Reading a nanobody interface through its replacements

The starting design is a nanobody of 125 residues, set against a protein from Alphaproteobacteria annotated as RNA signal recognition particle, possibly a single domain of it. All structures and binding changes here are computed predictions, and none is measured.

Target sequence: MPYFDFFLAPVADARRADYETFVATMQDQFIGYGATEVVDCWGDDVPEGKLTSLPLAVKLAEGETVAAGYVVWPSKAARDAGWAKMMSEENPGDMPFDGKRMIFGGFSEIKRTSA

Starting design: QVQLQESGGGLVQAGGSLRLSCTTSGFTSGLYIMSWFRQAPGEEREFVGAIRVYDDSIDYADSVEGRFTISRDNAKNTFYLQMNSLKTEDTAVYYCARIPPFVPNIRNPDSYPVWGQGTQVTVSS

Predicted structure:
């Protein structure tokens, strides 16, 4: 059963190029450790919200954009093994955003429909 | 290959203090939790405390809370365990270890894929 890691992070607009370099390197690592797909997106039409929203969830500050992404694994076991390998090996270094405001979690696929 | 290396262990009198260091090579991202464990002879590894590097939140075992302090130095990729008011029951080999940030039970040593070699702390009466 496919398994997903979802990420949200607030990224300063001035650091977008650094962020693009960071996620490109992280994507190579995730694929190398057994992920089947990795997608990273830059916020565009993101509602501000009142009670909650993507900006509110990451405590978005002035001059920042919400970045979102996901990693697809063939199973939870593959995801757990891939992350364990990442703990044993070097990675691209510092995150170009405030890690304290990053939101992440693992999700089991319920249903997938493709065109 | 990431390696964890503890240092700072030794012999100390009860009531004294000691600071342990854990240096990591090569992994500089904040997407992990760094933990301290200890193991007395004939016992299983026991959780001491942990820092979530991405948000700097810290947990301690009840037996050491108020006496031990975890901190880190980002510039040097180094983590510290400051041990104050040491007791003879604190005698153990102390290990640092790291784990992905999503693992629900960080107190279970069987969850950790990466460990240091350990440093001996001996507290004499």
């Amino acid at each position: 059963m496919p398994y997903f890691d979802f990420f949200l992070a607030p990224v300063a607009d001035a650091r977008r190029a650094d962020y693009e370099t960071f996620v490109a390197t992280m994507q190579d690592q995730f694929i190398g450790y057994g992920a089947t797909e990795v997608v990273d997106c830059w916020g565009d039409d993101v509602p501000e919200g009142k009670l909650t929203s993507l900006p509110l969830a990451v405590k978005l500050a002035e001059g920042e954009t919400v970045a979102a992404g996901y990693v697809v694994w063939p199973s939870k076991a593959a995801r757990d093994a891939g992350w364990a390998k990442m703990m044993s090996e070097e990675n691209p270094g510092d995150m170009p955003f405030d890690g304290k405001r990053m939101i992440f979690g693992g999700f089991s696929e319920i249903k997938r429909t493709s065109a | 290959q990431v390696q964890l290396q503890e240092s700072g262990g030794g012999l100390v009198q009860a009531g004294g203090s000691l600071r342990l260091s854990c240096t990591t090579s090569g992994f500089t991202s904040g997407l992990y939790i760094m933990s301290w464990f200890r193991q007395a002879p004939g016992e299983e590894r026991e959780f001491v405390g942990a820092i979530r590097v991405y948000d700097d939140s810290i947990d301690y075992a009840d037996s050491v809370e108020g006496r031990f302090t975890i901190s880190r130095d980002n510039a040097k990729n180094t983590f510290y365990l400051q041990m104050n008011s040491l007791k003879t029951e604190d005698t153990a080999v102390y290990y640092c270890a790291r784990i992905p940030p999503f693992v629900p039970n960080i107190r279970n040593p069987d969850s950790y894929p990466v460990w240091g070699q350990g440093t001996q702390v001996t507290v004499s009466s």

Residues are numbered sequentially along each chain, without an antibody numbering scheme. The binder covers a largely hydrophobic patch formed by target W83, M87, M95, M102 and F104. In its first binding loop, CDR1, F27 and Y32 rest on target M87, while L31 lies against target W83, M95 and M102. In CDR2, Y54 meets target F104 and D56 forms a salt bridge with target K100. In CDR3, R98 hydrogen-bonds to the backbone of target M87, and P100, P101 and F102 spread over target R79, W83, M87 and F104.

Each trial makes replacements in the running best, which at first is this starting design.

Q: I only have budget for variants predicted to improve binding. Does L31K/I99W qualify?

A: It doesn't; predicted binding falls sharply. Binder L31 sits among nonpolar target side chains and I99 only grazes target M87, but the variant cannot be placed reliably. A charge in an oily patch or the bulk of tryptophan could be responsible, and this trial cannot separate them.

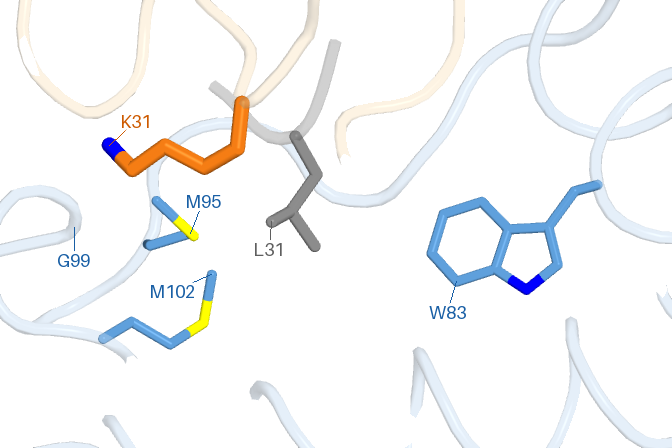
L31K laid onto the earlier pose, with the old side chain gray, the new one orange, and target W83, M95, G99 and M102 blue. These views use one predicted model apiece and draw its polar contacts as dashes; some don't hold up in repeat predictions, and the text doesn't count them.

Q: So if I introduce P101D, does predicted binding go down?

A: Yes, it drops steeply. Binder P101 rests on target F104, and with aspartate no dependable pose emerges. A carboxylate is probably a poor partner for that aromatic ring, and the loop also loses the rigidity of proline.

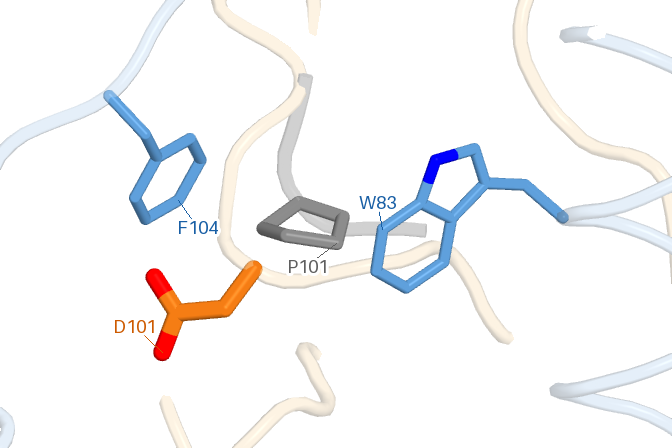
P101D beside target W83 and F104.

Q: Would you expect Y54R to loosen this binder's hold on the target?

A: Yes, the modelled hold loosens greatly. Binder Y54 lies against target F104 and shares a backbone hydrogen bond with target K100. The variant's placement is uncertain, but trading an aromatic ring for a positive charge near a lysine plausibly suits this site badly.

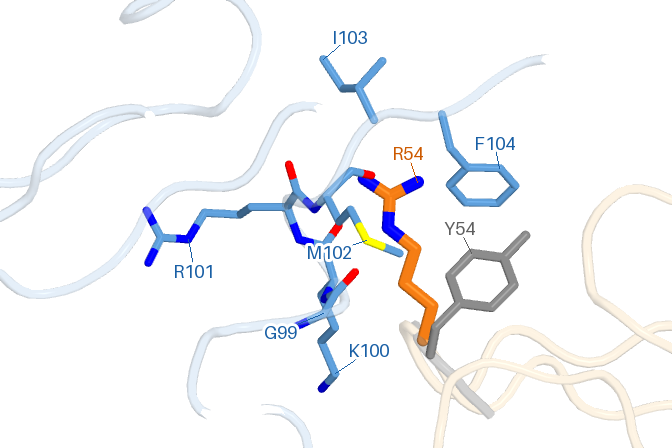
Y54R laid onto the earlier pose, near target K100, R101, M102 and F104.

Q: After F27Q, does the binder bind the target more or less avidly?

A: Much less avidly, according to the prediction. The ring of binder F27 leans on target M87, a favorable kind of pairing between an aromatic and a sulfur-bearing side chain. Polar glutamine may be unable to stand in, though the pose is too doubtful to show this.

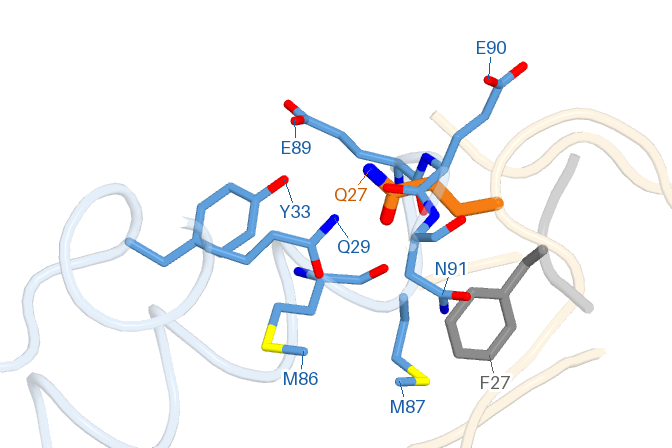
F27Q laid onto the earlier pose, near target M86, M87, E89 and N91.

Q: Does S29R strengthen or weaken the complex with the target?

A: It is predicted to do neither. Binder S29 skims target N91, G93 and M95, whereas arginine settles against target D94. Binder F27 and L31 also gain contacts, with target G93 and F7 respectively, yet these bring no clear benefit and serine stays.

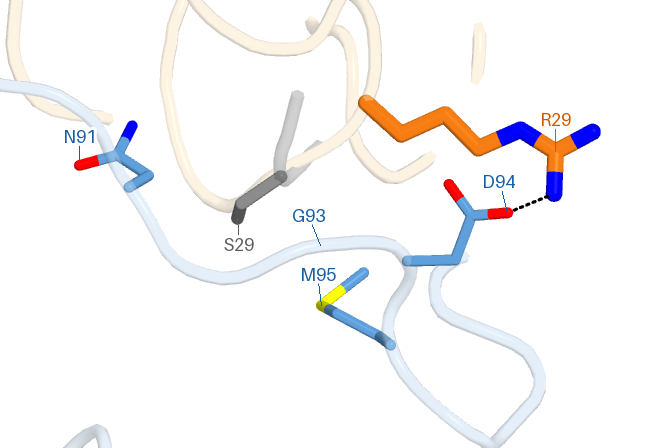
S29R beside target N91, G93, D94 and M95.

Q: Could you say whether the binder attaches better after T28Q/D56N?

A: No, it is predicted to attach less well. Beforehand, binder T28 touches target G93 and binder D56 pairs with target K100; afterwards the pose is unresolved. Neutral asparagine cannot keep the salt bridge, which may matter, but the glutamine could also contribute.

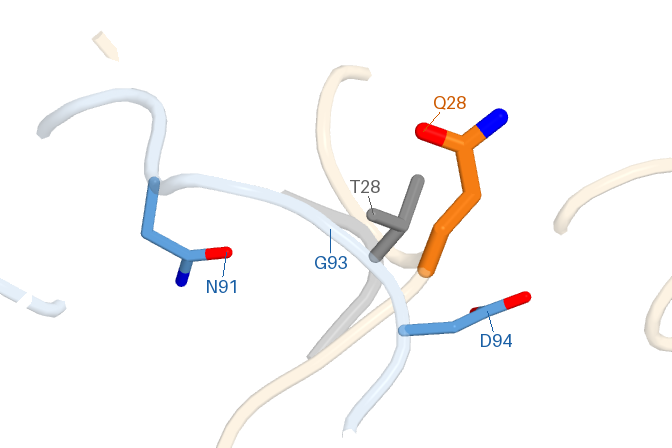
T28Q laid onto the earlier pose, near target N91, G93 and D94.

Q: With a budget only for improved binders, does F27Y qualify?

A: It doesn't; computed binding goes down. Tyrosine adds only a hydroxyl to the ring that meets target M87, yet no trustworthy pose results. The loss is milder than with glutamine, suggesting that nonpolar character helps at this position.

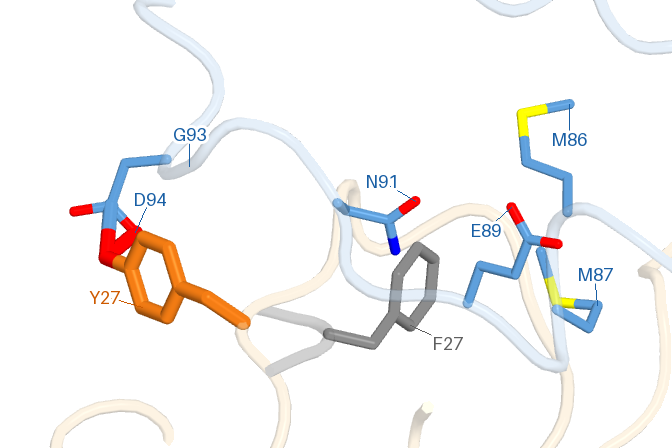
F27Y near target M86, M87, N91 and G93.

Q: If I introduce Y54W, does predicted binding go down?

A: No, it goes up, and this variant becomes the running best. Tryptophan keeps the backbone hydrogen bond to target K100 and the contact with target F104, and it also reaches target M102. A broader aromatic surface seems to cover this hydrophobic patch better, consistent with the poor showing of arginine.

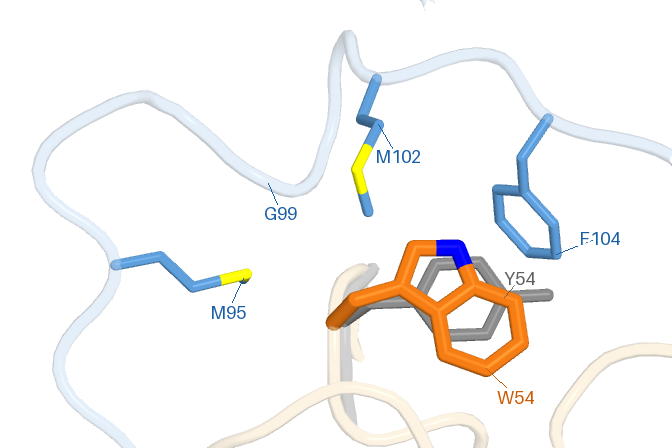
Y54W beside target M95, G99, M102 and F104.

Q: Would you expect L31F to loosen the hold on the target?

A: No, it tightens the predicted hold and is carried forward. In the running best, binder L31 contacts target W83, M102 and F104. Phenylalanine retains these and adds target F7, so it probably fills this aromatic pocket more completely.

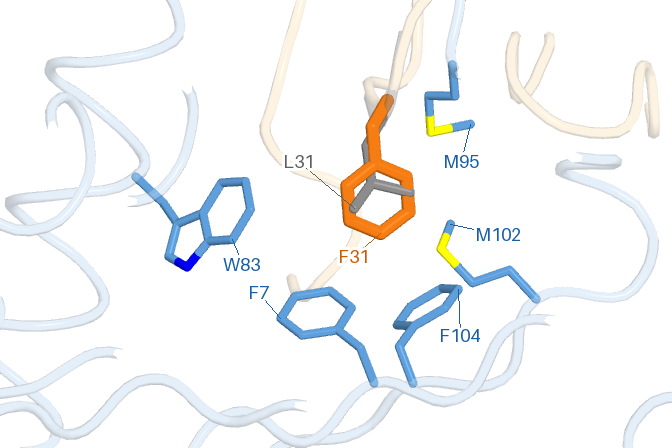
L31F among target F7, W83, M95, M102 and F104.

Q: After I99A, is the target bound more or less avidly?

A: More avidly, the prediction suggests, so A99 joins the running best. Isoleucine and alanine both merely brush target M87, and the contacts do not explain the gain. A smaller side chain might let CDR3 settle more comfortably.

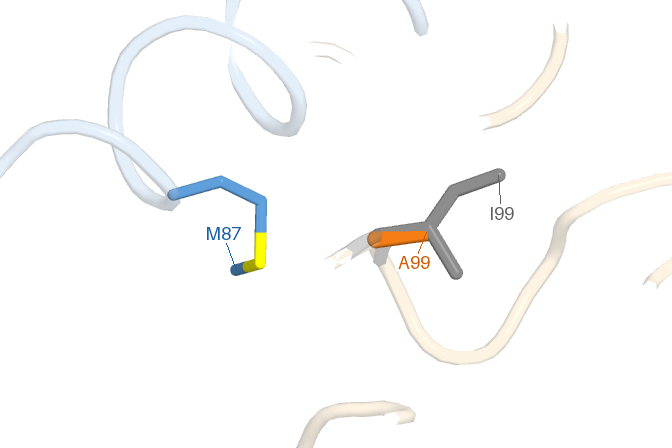
I99A near target M87.

Q: Does R98P strengthen or weaken the complex?

A: It weakens the modelled complex severely. Binder R98 donates a hydrogen bond to the backbone of target M87; proline touches that residue but cannot donate one. Binder S29 also loses its hydrogen bond to target D94, and binder F27 and D55 part from target G93 and K100, so the disturbance appears to spread to the other loops.

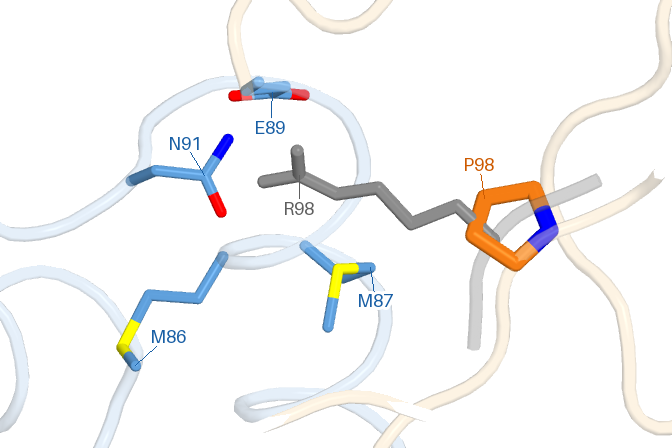
R98P near target M86, M87, E89 and N91.

Q: Could you tell me whether the binder attaches better after F27M/P100S?

A: Yes, it is expected to attach better, and both replacements are kept. Binder F27 by now lies on target G93, and methionine, flexible but still nonpolar, extends that contact to target D94. Binder S100 meets target W83 and M87 just as proline does. Neither replacement is tried alone, so the gain belongs to the pair.

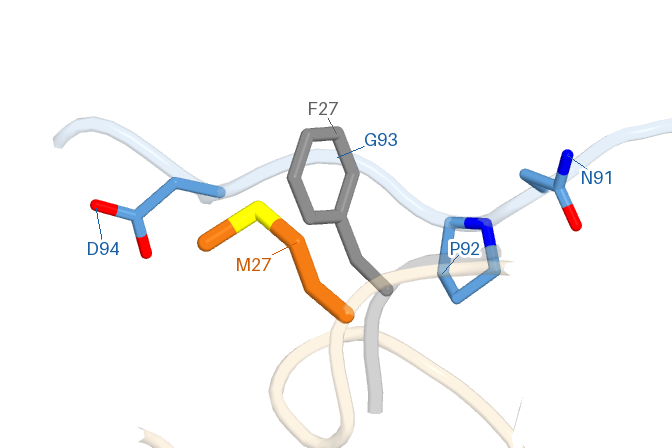
F27M beside target N91, P92, G93 and D94.

Q: I can only pay for variants that improve binding. Does G26M/Y32D qualify?

A: It doesn't; predicted binding goes far down. Binder G26 makes a backbone hydrogen bond to target N91, which becomes simple packing with methionine. Binder Y32 rests on target P92, while aspartate only grazes target M87. Losing either the backbone freedom of glycine or the tyrosine ring could account for the fall.

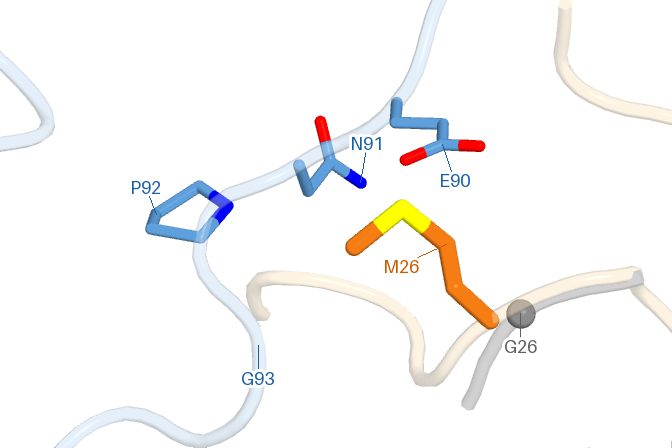
G26M beside target E90, N91, P92 and G93.

Q: So if I introduce P101I, does binding go down?

A: Yes, the computed drop is large. Isoleucine keeps the contact with target F104 and adds target W83, but binder F31 leaves target F7 and W83 for target M95 and F97. The branched side chain may crowd F31 out of its pocket. Since aspartate also fares badly, the shape of proline seems to matter here.

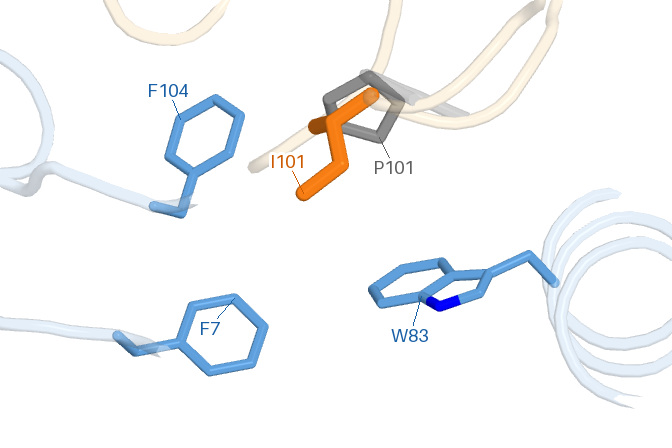
P101I beside target F7, W83 and F104.

Q: Would you expect G30N to loosen the binder's hold?

A: Yes, the predicted hold loosens. Binder G30 lightly touches target G93 and M95, while asparagine finds no lasting partner. Binder M27 loses target G93, although binder V114 gains target M87. Glycine may permit a turn in CDR1 that a side chain disturbs.

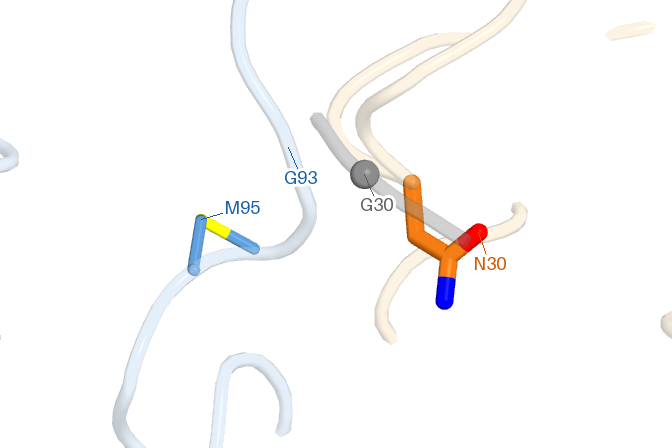
G30N near target G93 and M95.

Q: After S29L, does the binder bind more or less avidly?

A: Apparently neither; predicted binding looks unchanged, and serine is retained. Where serine skims target P92, G93 and D94, leucine lies against target F22, M26, D94 and M95 and forms a backbone hydrogen bond with target N91. As with arginine at this position, a richer set of contacts need not make a better design.

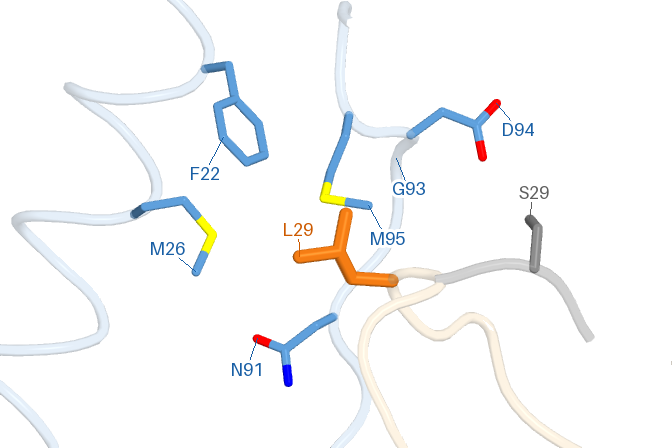
S29L, with the old binder laid onto the new pose, near target F22, M26, N91, D94 and M95.

Q: Does V114L strengthen or weaken the complex with the target?

A: It strengthens the predicted complex and enters the running best. Binder V114 presses on target S88, whereas leucine only brushes target M87 and S88, and binder V2 loses its backbone hydrogen bond with target S88. These contacts leave the improvement unexplained.

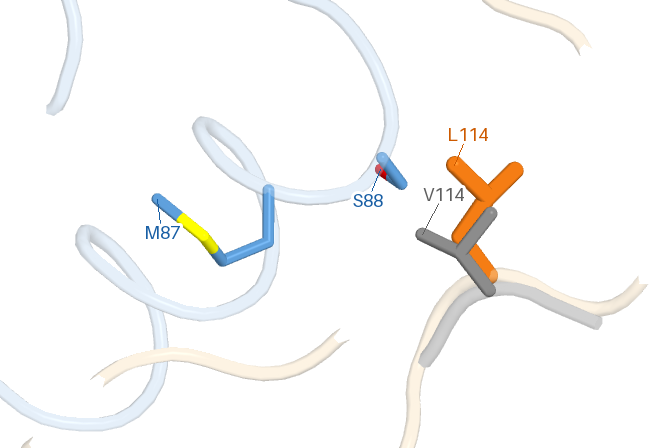
V114L near target M87 and S88.

Q: Could you say whether F31V makes the binder attach better than before?

A: No, it attaches less well in the prediction. Valine keeps target M102 and F104 but falls short of target F7 and W83, both of which phenylalanine reaches. Together with the leucine comparison, this suggests that the pocket prefers a large aromatic side chain.

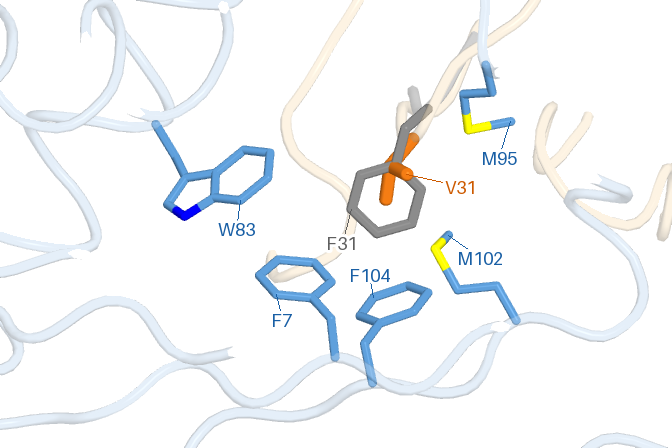
F31V among target F7, W83, M95, M102 and F104.

Q: My budget covers only gains in binding. Does D56G/L114F qualify?

A: It doesn't; modelled binding falls a long way. Binder D56 now has only a faint contact with target K100, and glycine has no steady one. Phenylalanine presses on target M87 and S88 more closely than leucine, but the pose shifts, pulling binder V2 off target E89 and E90 and breaking the hydrogen bond from binder S25 to target N91. A wedging ring or a looser CDR2 could be the cause.

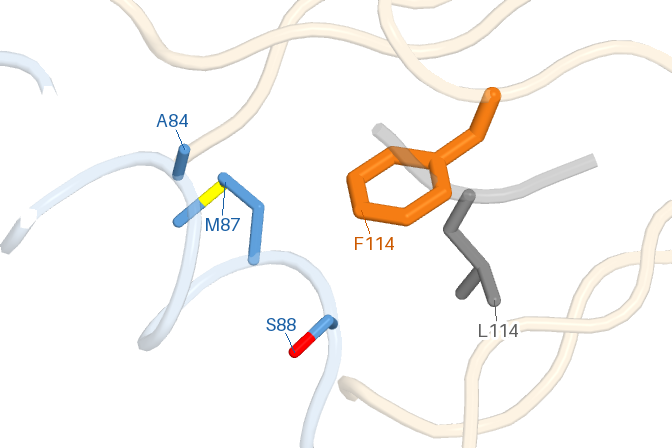
L114F near target A84, M87 and S88.

The best design in the series carries F27M/L31F/Y54W/I99A/P100S/V114L. It ranks far above the starting design in predicted binding, and its interface is modelled with confidence.

Final design: QVQLQESGGGLVQAGGSLRLSCTTSGMTSGFYIMSWFRQAPGEEREFVGAIRVWDDSIDYADSVEGRFTISRDNAKNTFYLQMNSLKTEDTAVYYCARASPFVPNIRNPDSYPLWGQGTQVTVSS

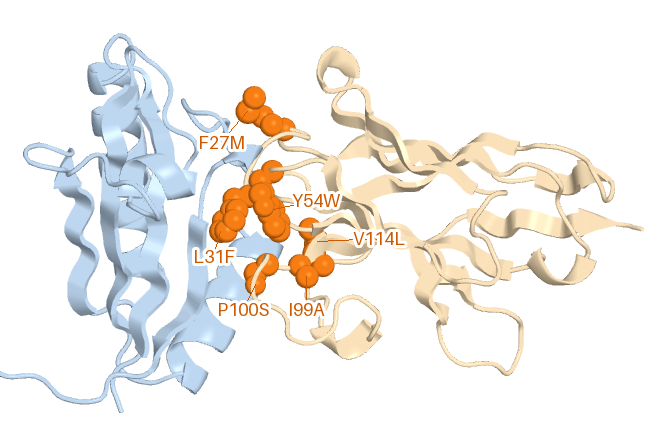
The whole final complex, with the target pale blue, the binder pale orange and the side chains that differ from the start as orange spheres.

Against this target, the predictions favor aromatic side chains over the hydrophobic patch. Binder F31 fits among target F7, W83, M102 and F104, binder W54 covers target G99 and F104 while bonding to the backbone of target K100, and binder F102 spans target F7, R79, W83 and F104. In CDR3 they also favor proline at 101, against target F104, and arginine at 98, bonded to the backbone of target M87 and E90.

Along the target loop from N91 to D94, the favored binder keeps S25, G26, G30 and Y32, with M27 supported only in combination with S100. Binder position 29 tolerates serine, arginine or leucine. Alanine at 99 and leucine at 114 are preferred, for reasons the contacts do not reveal.

The predictions argue against polar replacements at binder position 27, a smaller side chain at 31, arginine at 54, proline at 98, and giving up G30 or P101. They also counsel caution about added contacts that come with displacing binder F31 or shifting the whole pose.